The target was a tetratricopeptide repeat protein 5 OB fold domain-containing protein from Aegilops tauschii subsp. strangulata.

Target sequence: PSPPQQIASPPRETMSREASGASVSSAPVPEPERQQGQGNQGEEAGWTPLEKVADKVEELYSLRDTFFPRDPSEKSASLRACADAALGVLDSLPPEQRKSPEERVIYEFLMGKILDVFPDYCKEAEEHLSKAVKLNPSLVDAWLCLGNCIWKKGNLASARNCFLLALSKVN

Starting nanobody binder (numbered sequentially, not by an antibody scheme): QVQLQESGGGLVQAGGSLRLSCAASGSNISTNAMGWYRQAPGKQRELVAVIQGGLTVYADSVKGRFTISRDNAKNTVYLQMDSLRPEDTAVYYCNAQVIRRGVYNYWGQGTQVTVSS

This is the structural model for those sequences.
């Protein structure tokens, strides 16, 4: 695909798409939104610790995709603060939150996804995402994230392979 | 629990266009990886396009002709299919992959697309 369009992290406050950008296409996005403010609405009862971290990671990526302040350093600082908070919660989880195969997959995926939120390549993100796809090759989001991560270090062939593997997942 | 309902399929002449819709209910899909898959007779189901956040990825066979998009306000994912060819004939399925206590895949019932030559 043309640069996994996201490198295209397409700017926002718009539509999208390509995909990037750009090219195209794309997506979306629109708009959106940012919602989070409803965190105290009944949803907190019954959440496992990993589900709470997943929610924080969604907030982190929403911030990345919807917050475009005039001063770019303000965006970087906000992303760092949000990522550090999510990492702190994840690092505080007891080891039993990673005992089952399903829990281990989610732990590795979330860790890698948090670390990959920044524009610069992070080797630790790649390591965690690689473990996640090895433990569950059907997790499409992990393949997309890994491909995105590898793209940042300039290894376009390997990034394309990750995207193709996500496309070839069956059942 | 997520339920997905596809619509928009039909019979179209080669070179024509169709727009598929996948309406989701039971959960907000704005943060999920969403995909369109297709299965032609006698073949295995294959991923056609996926969208997650601002990232879209397409199979090589449809790149440049198909566009996946999402409308978060309507909780709906679309597949715009242009320049259709007879080999695009298939049942098209929408998928949402949700991460909670595990990884769960939710599928729609499928919508038939038939492209006549």
């Amino acid at each position: 695909p043309s640069p996994p369009q996201q490198i295209a992290s397409p700017p926002r406050e718009t539509m999208s798409r390509e995909a990037s950008g750009a090219s195209v296409s794309s997506a979306p996005v629109p708009e959106p939104e940012r919602q989070q403010g409803q965190g105290n609405q009944g949803e907190e009862a019954g959440w496992t610790p990993l589900e709470k971290v997943a929610d924080k990671v969604e907030e982190l990526y929403s911030l990345r995709d919807t917050f475009f302040p005039r001063d770019p350093s303000e965006k970087s600082a906000s992303l760092r603060a949000c990522a550090d908070a999510a990492l702190g919660v994840l690092d505080s989880l007891p080891p039993e939150q990673r005992k089952s195969p399903e829990e281990r997959v989610i732990y590795e995926f979330l860790m890698g996804k948090i670390l990959d939120v920044f524009p610069d390549y992070c080797k630790e993100a790649e390591e965690h995402l690689s473990k996640a796809v090895k433990l569950n090759p059907s997790l499409v989001d992990a393949w997309l994230c890994l491909g995105n991560c590898i793209w940042k270090k300039g290894n376009l062939a390997s990034a394309r392979n990750c995207f193709l593997l996500a496309l070839s997942k069956v059942n | 629990q997520v339920q997905l309902q596809e619509s928009g399929g039909g019979l179209v002449q080669a070179g024509g266009s169709l727009r598929l819709s996948c309406a989701a209910s039971g959960s907000n899909i704005s943060t999920n990886a969403m995909g369109w898959y297709r299965q032609a007779p006698g073949k295995q189901r294959e991923l056609v396009a996926v969208i997650q956040g601002g990232l879209t990825v397409y199979a090589d066979s449809v790149k440049g002709r198909f566009t996946i998009s999402r409308d978060n306000a309507k909780n709906t994912v679309y597949l715009q299919m242009d320049s259709l060819r007879p080999e695009d004939t298939a049942v098209y399925y929408c998928n949402a992959q949700v991460i909670r206590r595990g990884v769960y895949n939710y599928w729609g019932q499928g919508t038939q697309v038939t492209v006549s030559s």

Every structure and effect described here was computationally predicted, and none was measured.

## Mutant 1: G53→V

Binder G53, in CDR2, had no stable contact with the target. Its replacement with valine ranked worse than the parent sequence. V53 reached target Y61, but the binder shifted, perhaps because this loop accommodated a branched residue poorly.

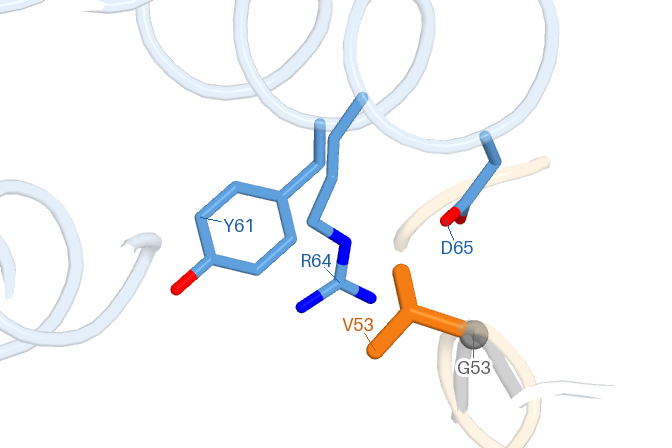
G53→V near target Y61, R64 and D65, with the old binder overlaid on the new pose (old side chain gray, new orange, target residues blue). Here and below, any dashes link polar atoms that lie close in one sampled model; the text counts only contacts that most of the models share.

## Mutant 2: L55→H

Histidine replaced CDR2 residue L55, which rested against target P4, L144 and F163. The change was computed to be unfavorable. The mutant could not be placed reliably on the target, suggesting that this nonpolar patch suited leucine better than a polar ring.

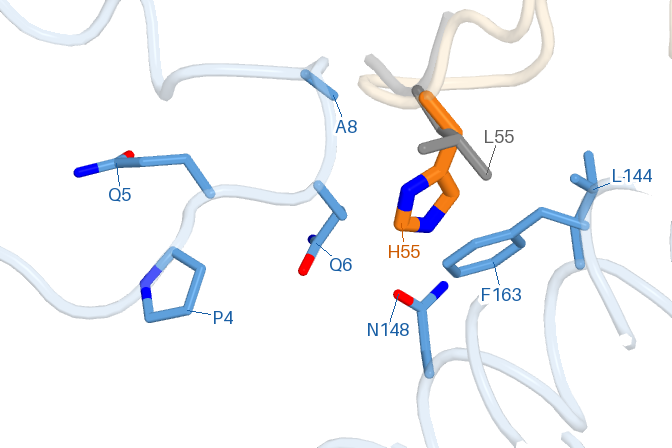
L55→H with target P4, L144, N148 and F163.

## Mutant 3: L55→Y

The same leucine, lying against target P4, L144 and F163, was changed to tyrosine. By the model, this mutant was less likely to bind. It adopted another pose, with Y55 against target P10, possibly because the larger ring did not fit the leucine's site.

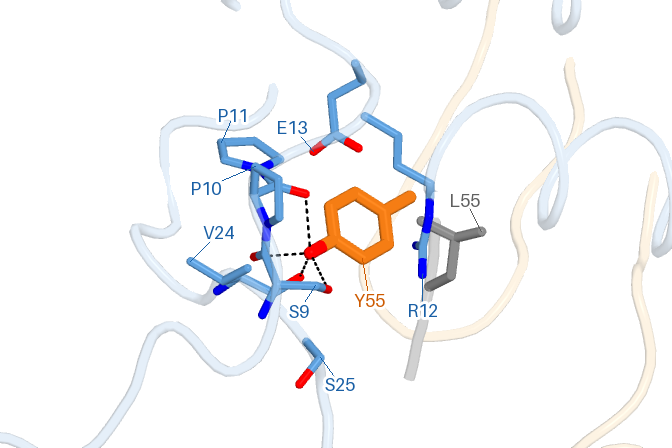
L55→Y with target P10, P11 and R12.

## Mutant 4: G54→S

Binder G54, in CDR2, only grazed target S20. The serine mutant ranked better and became the parent sequence. The pose shifted, but S54 formed no lasting contact, so the contacts did not explain the gain.

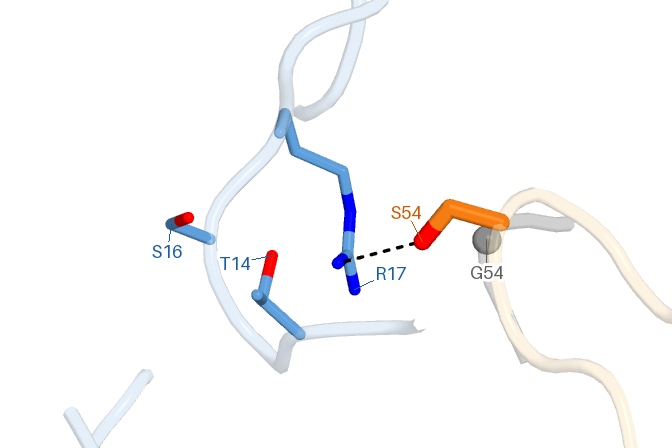
G54→S near target T14, S16 and R17, with the old binder overlaid on the new pose.

## Mutant 5: R101→Y

In the parent sequence, CDR3 residue R101 lay against target E51 and formed a salt bridge with it. Replacement with tyrosine was computed to be strongly unfavorable. Y101 still touched E51 in a shifted pose, but a neutral ring cannot pair with the charge, which probably accounted for the loss.

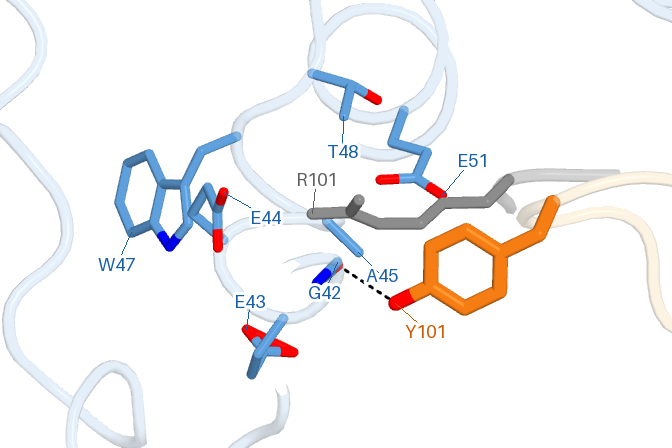
R101→Y with target W47, T48 and E51.

## Mutant 6: S27→F

Phenylalanine was placed at CDR1 position 27, where serine had no persistent target contact. The ranking was essentially unchanged, and the replacement was not kept. F27 also stayed clear of the target. Elsewhere, binder R101 gained a backbone hydrogen bond with target E51 while binder R100 lost its salt bridge to target D55, changes that may have offset each other.

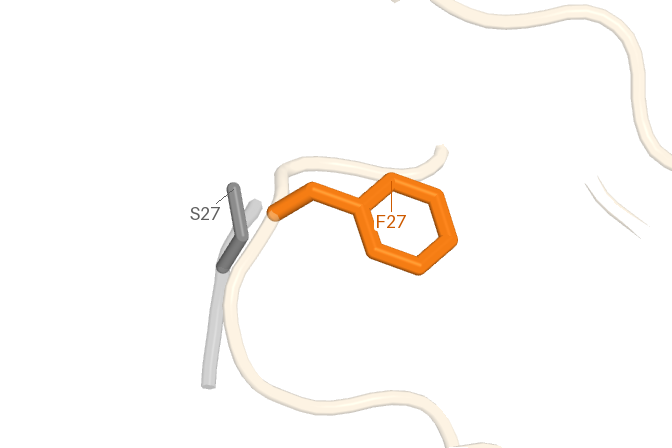
S27→F, with the old binder overlaid on the new pose and no target residue near enough to draw.

## Mutant 7: A59→E

Binder A59, at the end of CDR2, brushed target L167. With glutamate there, the design ranked worse. E59 made the same marginal contact, and binder Q97 gained one with target V140 as the pose shifted. A charge beside a nonpolar residue may have been costly, though the contacts gave no clear cause.

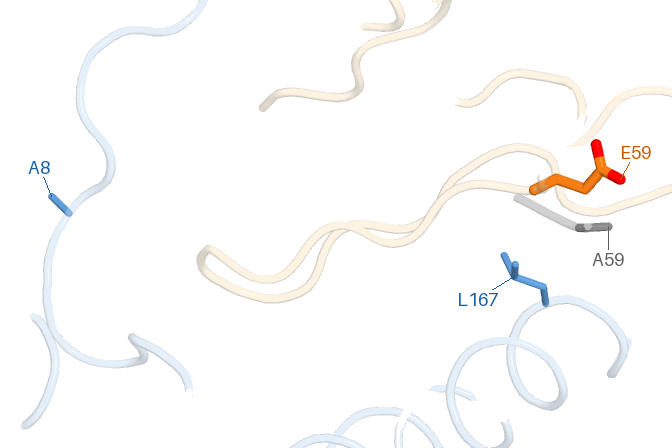
A59→E with target A8 and L167.

## Mutant 8: L55→V

Binder L55, now seated on target L144 and F163, was shortened to valine. The model rated this mutant much less likely to bind. V55 kept F163 but lost L144, as did binder V50. Binder Q52 also lost its hydrogen bond to the backbone of target D141, while gaining a packing contact there. Valine was probably too short to fill the site.

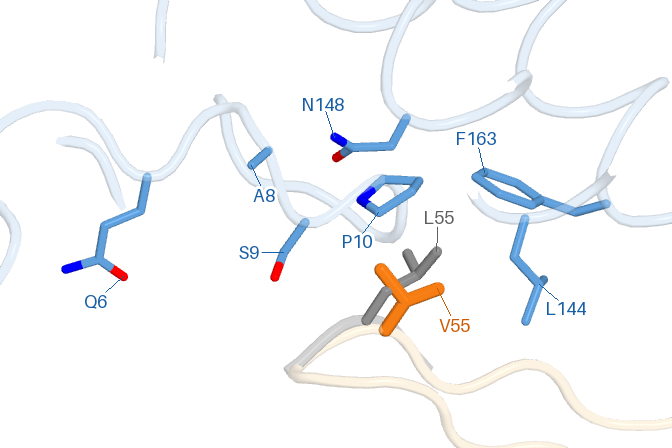
L55→V with target L144, N148 and F163.

## Mutant 9: V57→L

CDR2 residue V57, which contacted target F163 and L167, was lengthened to leucine. The mutant ranked far worse. In the shifted pose, L57 touched F163 and L144 but not L167, suggesting that shape mattered here as well as hydrophobicity.

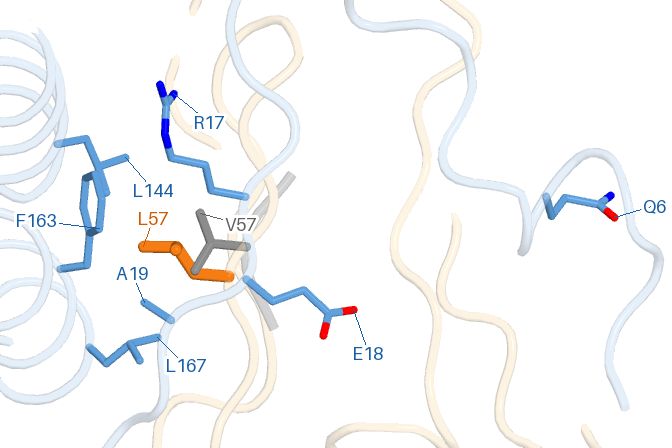
V57→L with target L144, F163 and L167.

## Mutant 10: Y106→Q

Binder Y106, in CDR3, made no sustained contact with the target. Glutamine at this position was computed to be unfavorable. The pose shifted and Q106 made no such contact either, leaving the result unexplained by the interface.

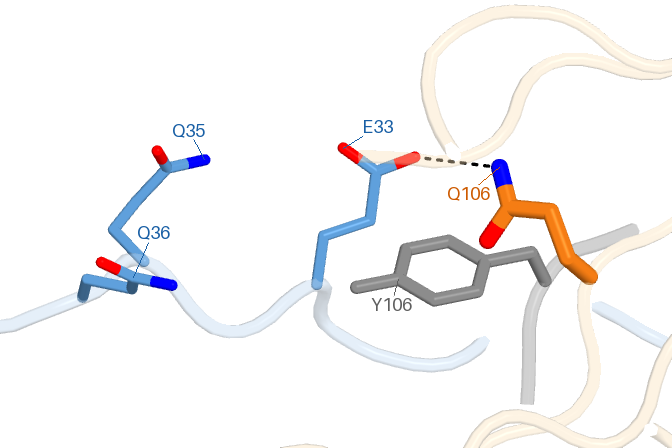
Y106→Q near target E33, Q35 and Q36.

## Mutant 11: A33→V

Valine replaced CDR1 residue A33, which sat against target D141. This mutant was more likely to bind, by the model, and was carried forward alongside S54. With a shift in pose, V33 retained D141 and also reached target L144. Its extra methyl groups plausibly filled space at the edge of the nonpolar patch.

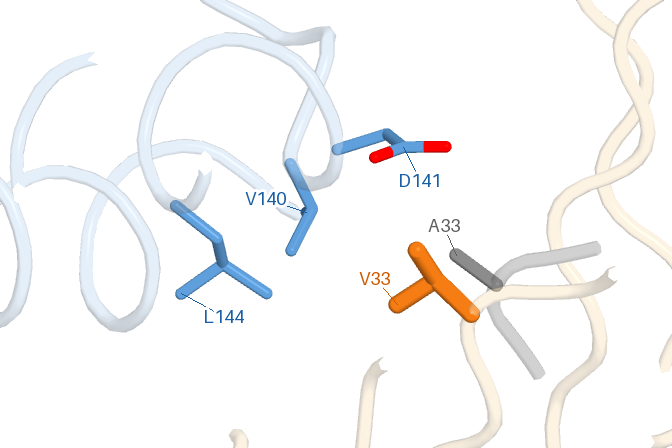
A33→V with target V140, D141 and L144.

## Mutant 12: R101→E

Binder R101, which lay along target W47 and E51 and was salt-bridged to the latter, was changed to glutamate. The replacement was computed to be highly unfavorable. No dependable pose emerged. As with tyrosine, the positive charge was gone, and glutamate would additionally be expected to repel E51.

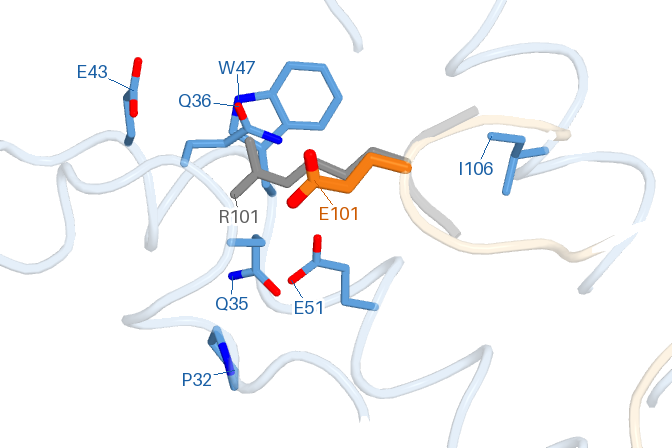
R101→E with target W47, E51 and I106, the mutant overlaid on the earlier design's pose.

## Mutant 13: L55→F

Phenylalanine was substituted for binder L55, which was in contact with target L144 and F163. The resulting design ranked far below the parent sequence. It docked differently, with F55 only skimming target E13 and N148. Even a wholly nonpolar ring apparently could not reproduce leucine's fit.

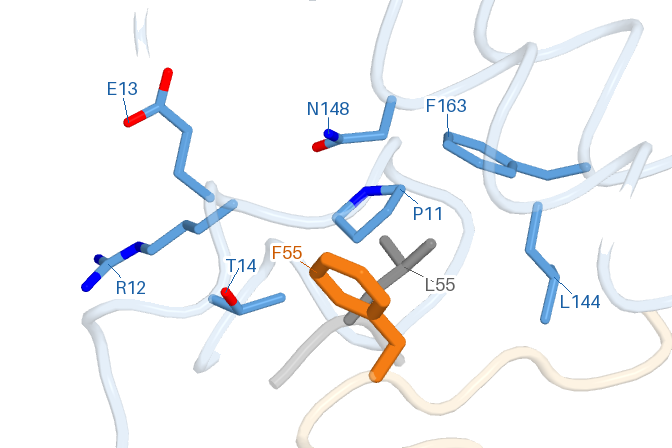
L55→F with target E13, L144, N148 and F163.

## Mutant 14: V57→T

Binder V57, bridging target F163 and L167, was exchanged for the similarly sized threonine. By the model, binding became much less likely. T57 kept only F163, and the shifted pose lacked the bonds from binder Q52 to the target D141 backbone and from binder R100 to target D55. A hydroxyl probably suited this nonpolar surface poorly. Like leucine, threonine lost the contact with L167.

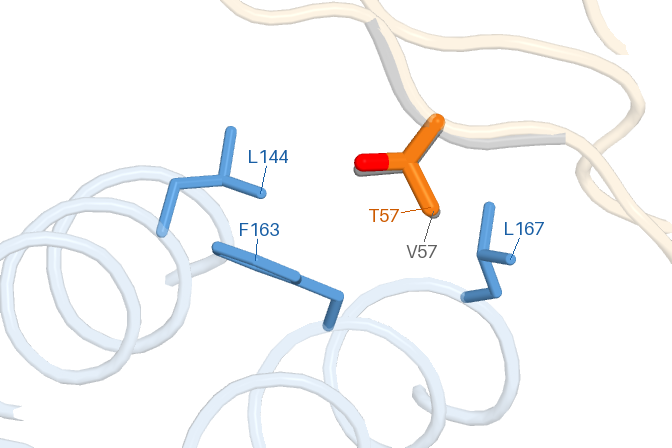
V57→T with target L144, F163 and L167, the old binder overlaid on the new pose.

## Mutant 15: V50→M

CDR2 residue V50, which rested on target L144, was replaced with methionine. This change was computed to be markedly unfavorable. M50 touched target V140, L144 and L167, but in a different pose. The longer side chain may have pushed the binder out of its earlier fit despite reaching more of the target.

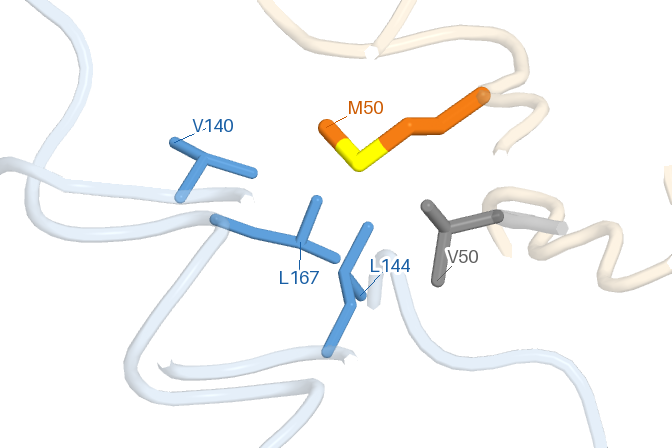
V50→M with target V140, L144 and L167.

## Mutant 16: L55→I

Binder L55, nestled against target L144 and F163, was converted to its isomer isoleucine. The mutant ranked much worse. I55 left both partners for target N148, and the salt bridge from binder R100 to target D55 disappeared. Since size and hydrophobicity were preserved, the site appeared to depend on leucine's particular shape.

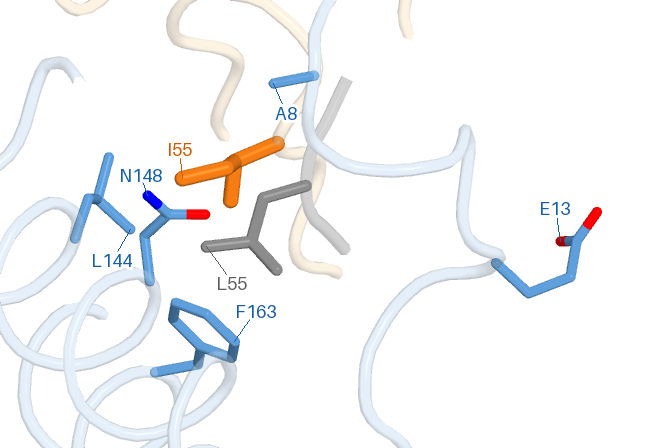
L55→I with target L144, N148 and F163.

## Mutant 17: G102→K

Binder G102, in CDR3, made only glancing contact with target E102 and I106. Replacement with lysine was computed to be favorable and was retained. The pose shifted, and K102 lay against target E102. Its positive charge probably suited this acidic neighbor, although no salt bridge was seen.

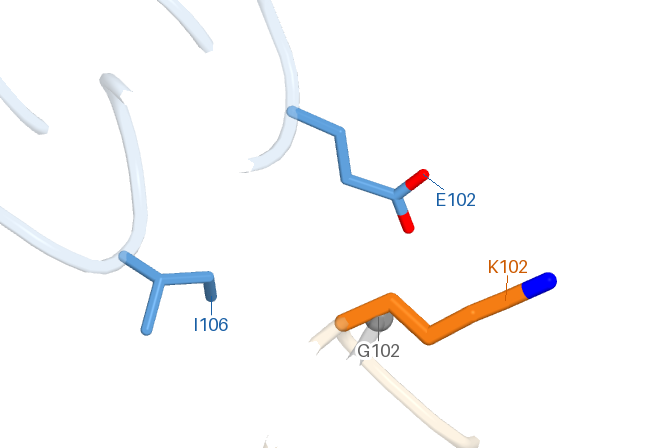
G102→K with target E102 and I106.

## What the predictions favored

The best design combined A33→V, G54→S and G102→K. It ranked far better than the starting nanobody, and its interface was predicted with confidence.

Final sequence: QVQLQESGGGLVQAGGSLRLSCAASGSNISTNVMGWYRQAPGKQRELVAVIQGSLTVYADSVKGRFTISRDNAKNTVYLQMDSLRPEDTAVYYCNAQVIRRKVYNYWGQGTQVTVSS

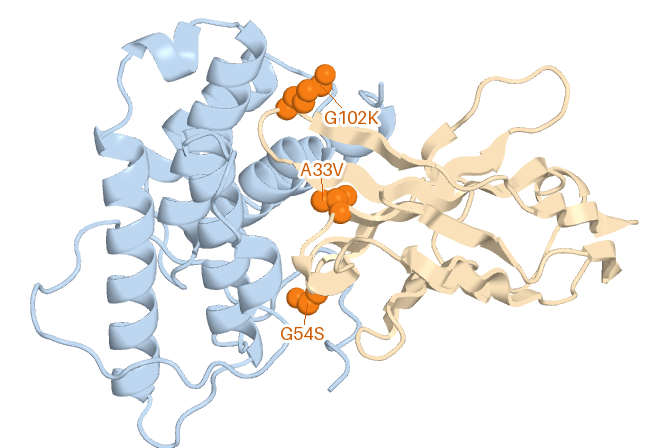
The whole final complex, with the target pale blue, the binder pale orange and side chains that differ from the start as orange spheres.

The predictions favored closely fitted aliphatic side chains on the target's helical patch of L144, F163 and L167. Binder V50 met L144, L55 met L144 and F163, and V57 met F163 and L167. Valine was preferred to alanine at binder position 33, beside target D141, although its added contact with L144 did not persist in the final model. Serine was preferred to glycine at position 54, for no evident reason.

Other contacts were present but untested. Binder framework residues Y37 and L47 covered target V170, with L47 also on L167. Binder Q52 hydrogen-bonded to target D141 and N148, and binder Q97 to the backbone of V140 and D141. Binder I99 lay on target I106, F109 and L139, with binder V103 also on L139.

The target's acidic residues appeared to favor positive charge in CDR3. Binder R101 paired with target E51, binder K102 lay against target E102, and binder R100, itself untested, paired with target E58 in the final model.

The predictions argued against removing or reversing the charge of binder R101, lengthening V50 or V57, making V57 polar, or giving position 55 a ring or a β-branched side chain. They also favored keeping binder G53, A59 and Y106 over the replacements tried, even though these residues had little or no contact with the target.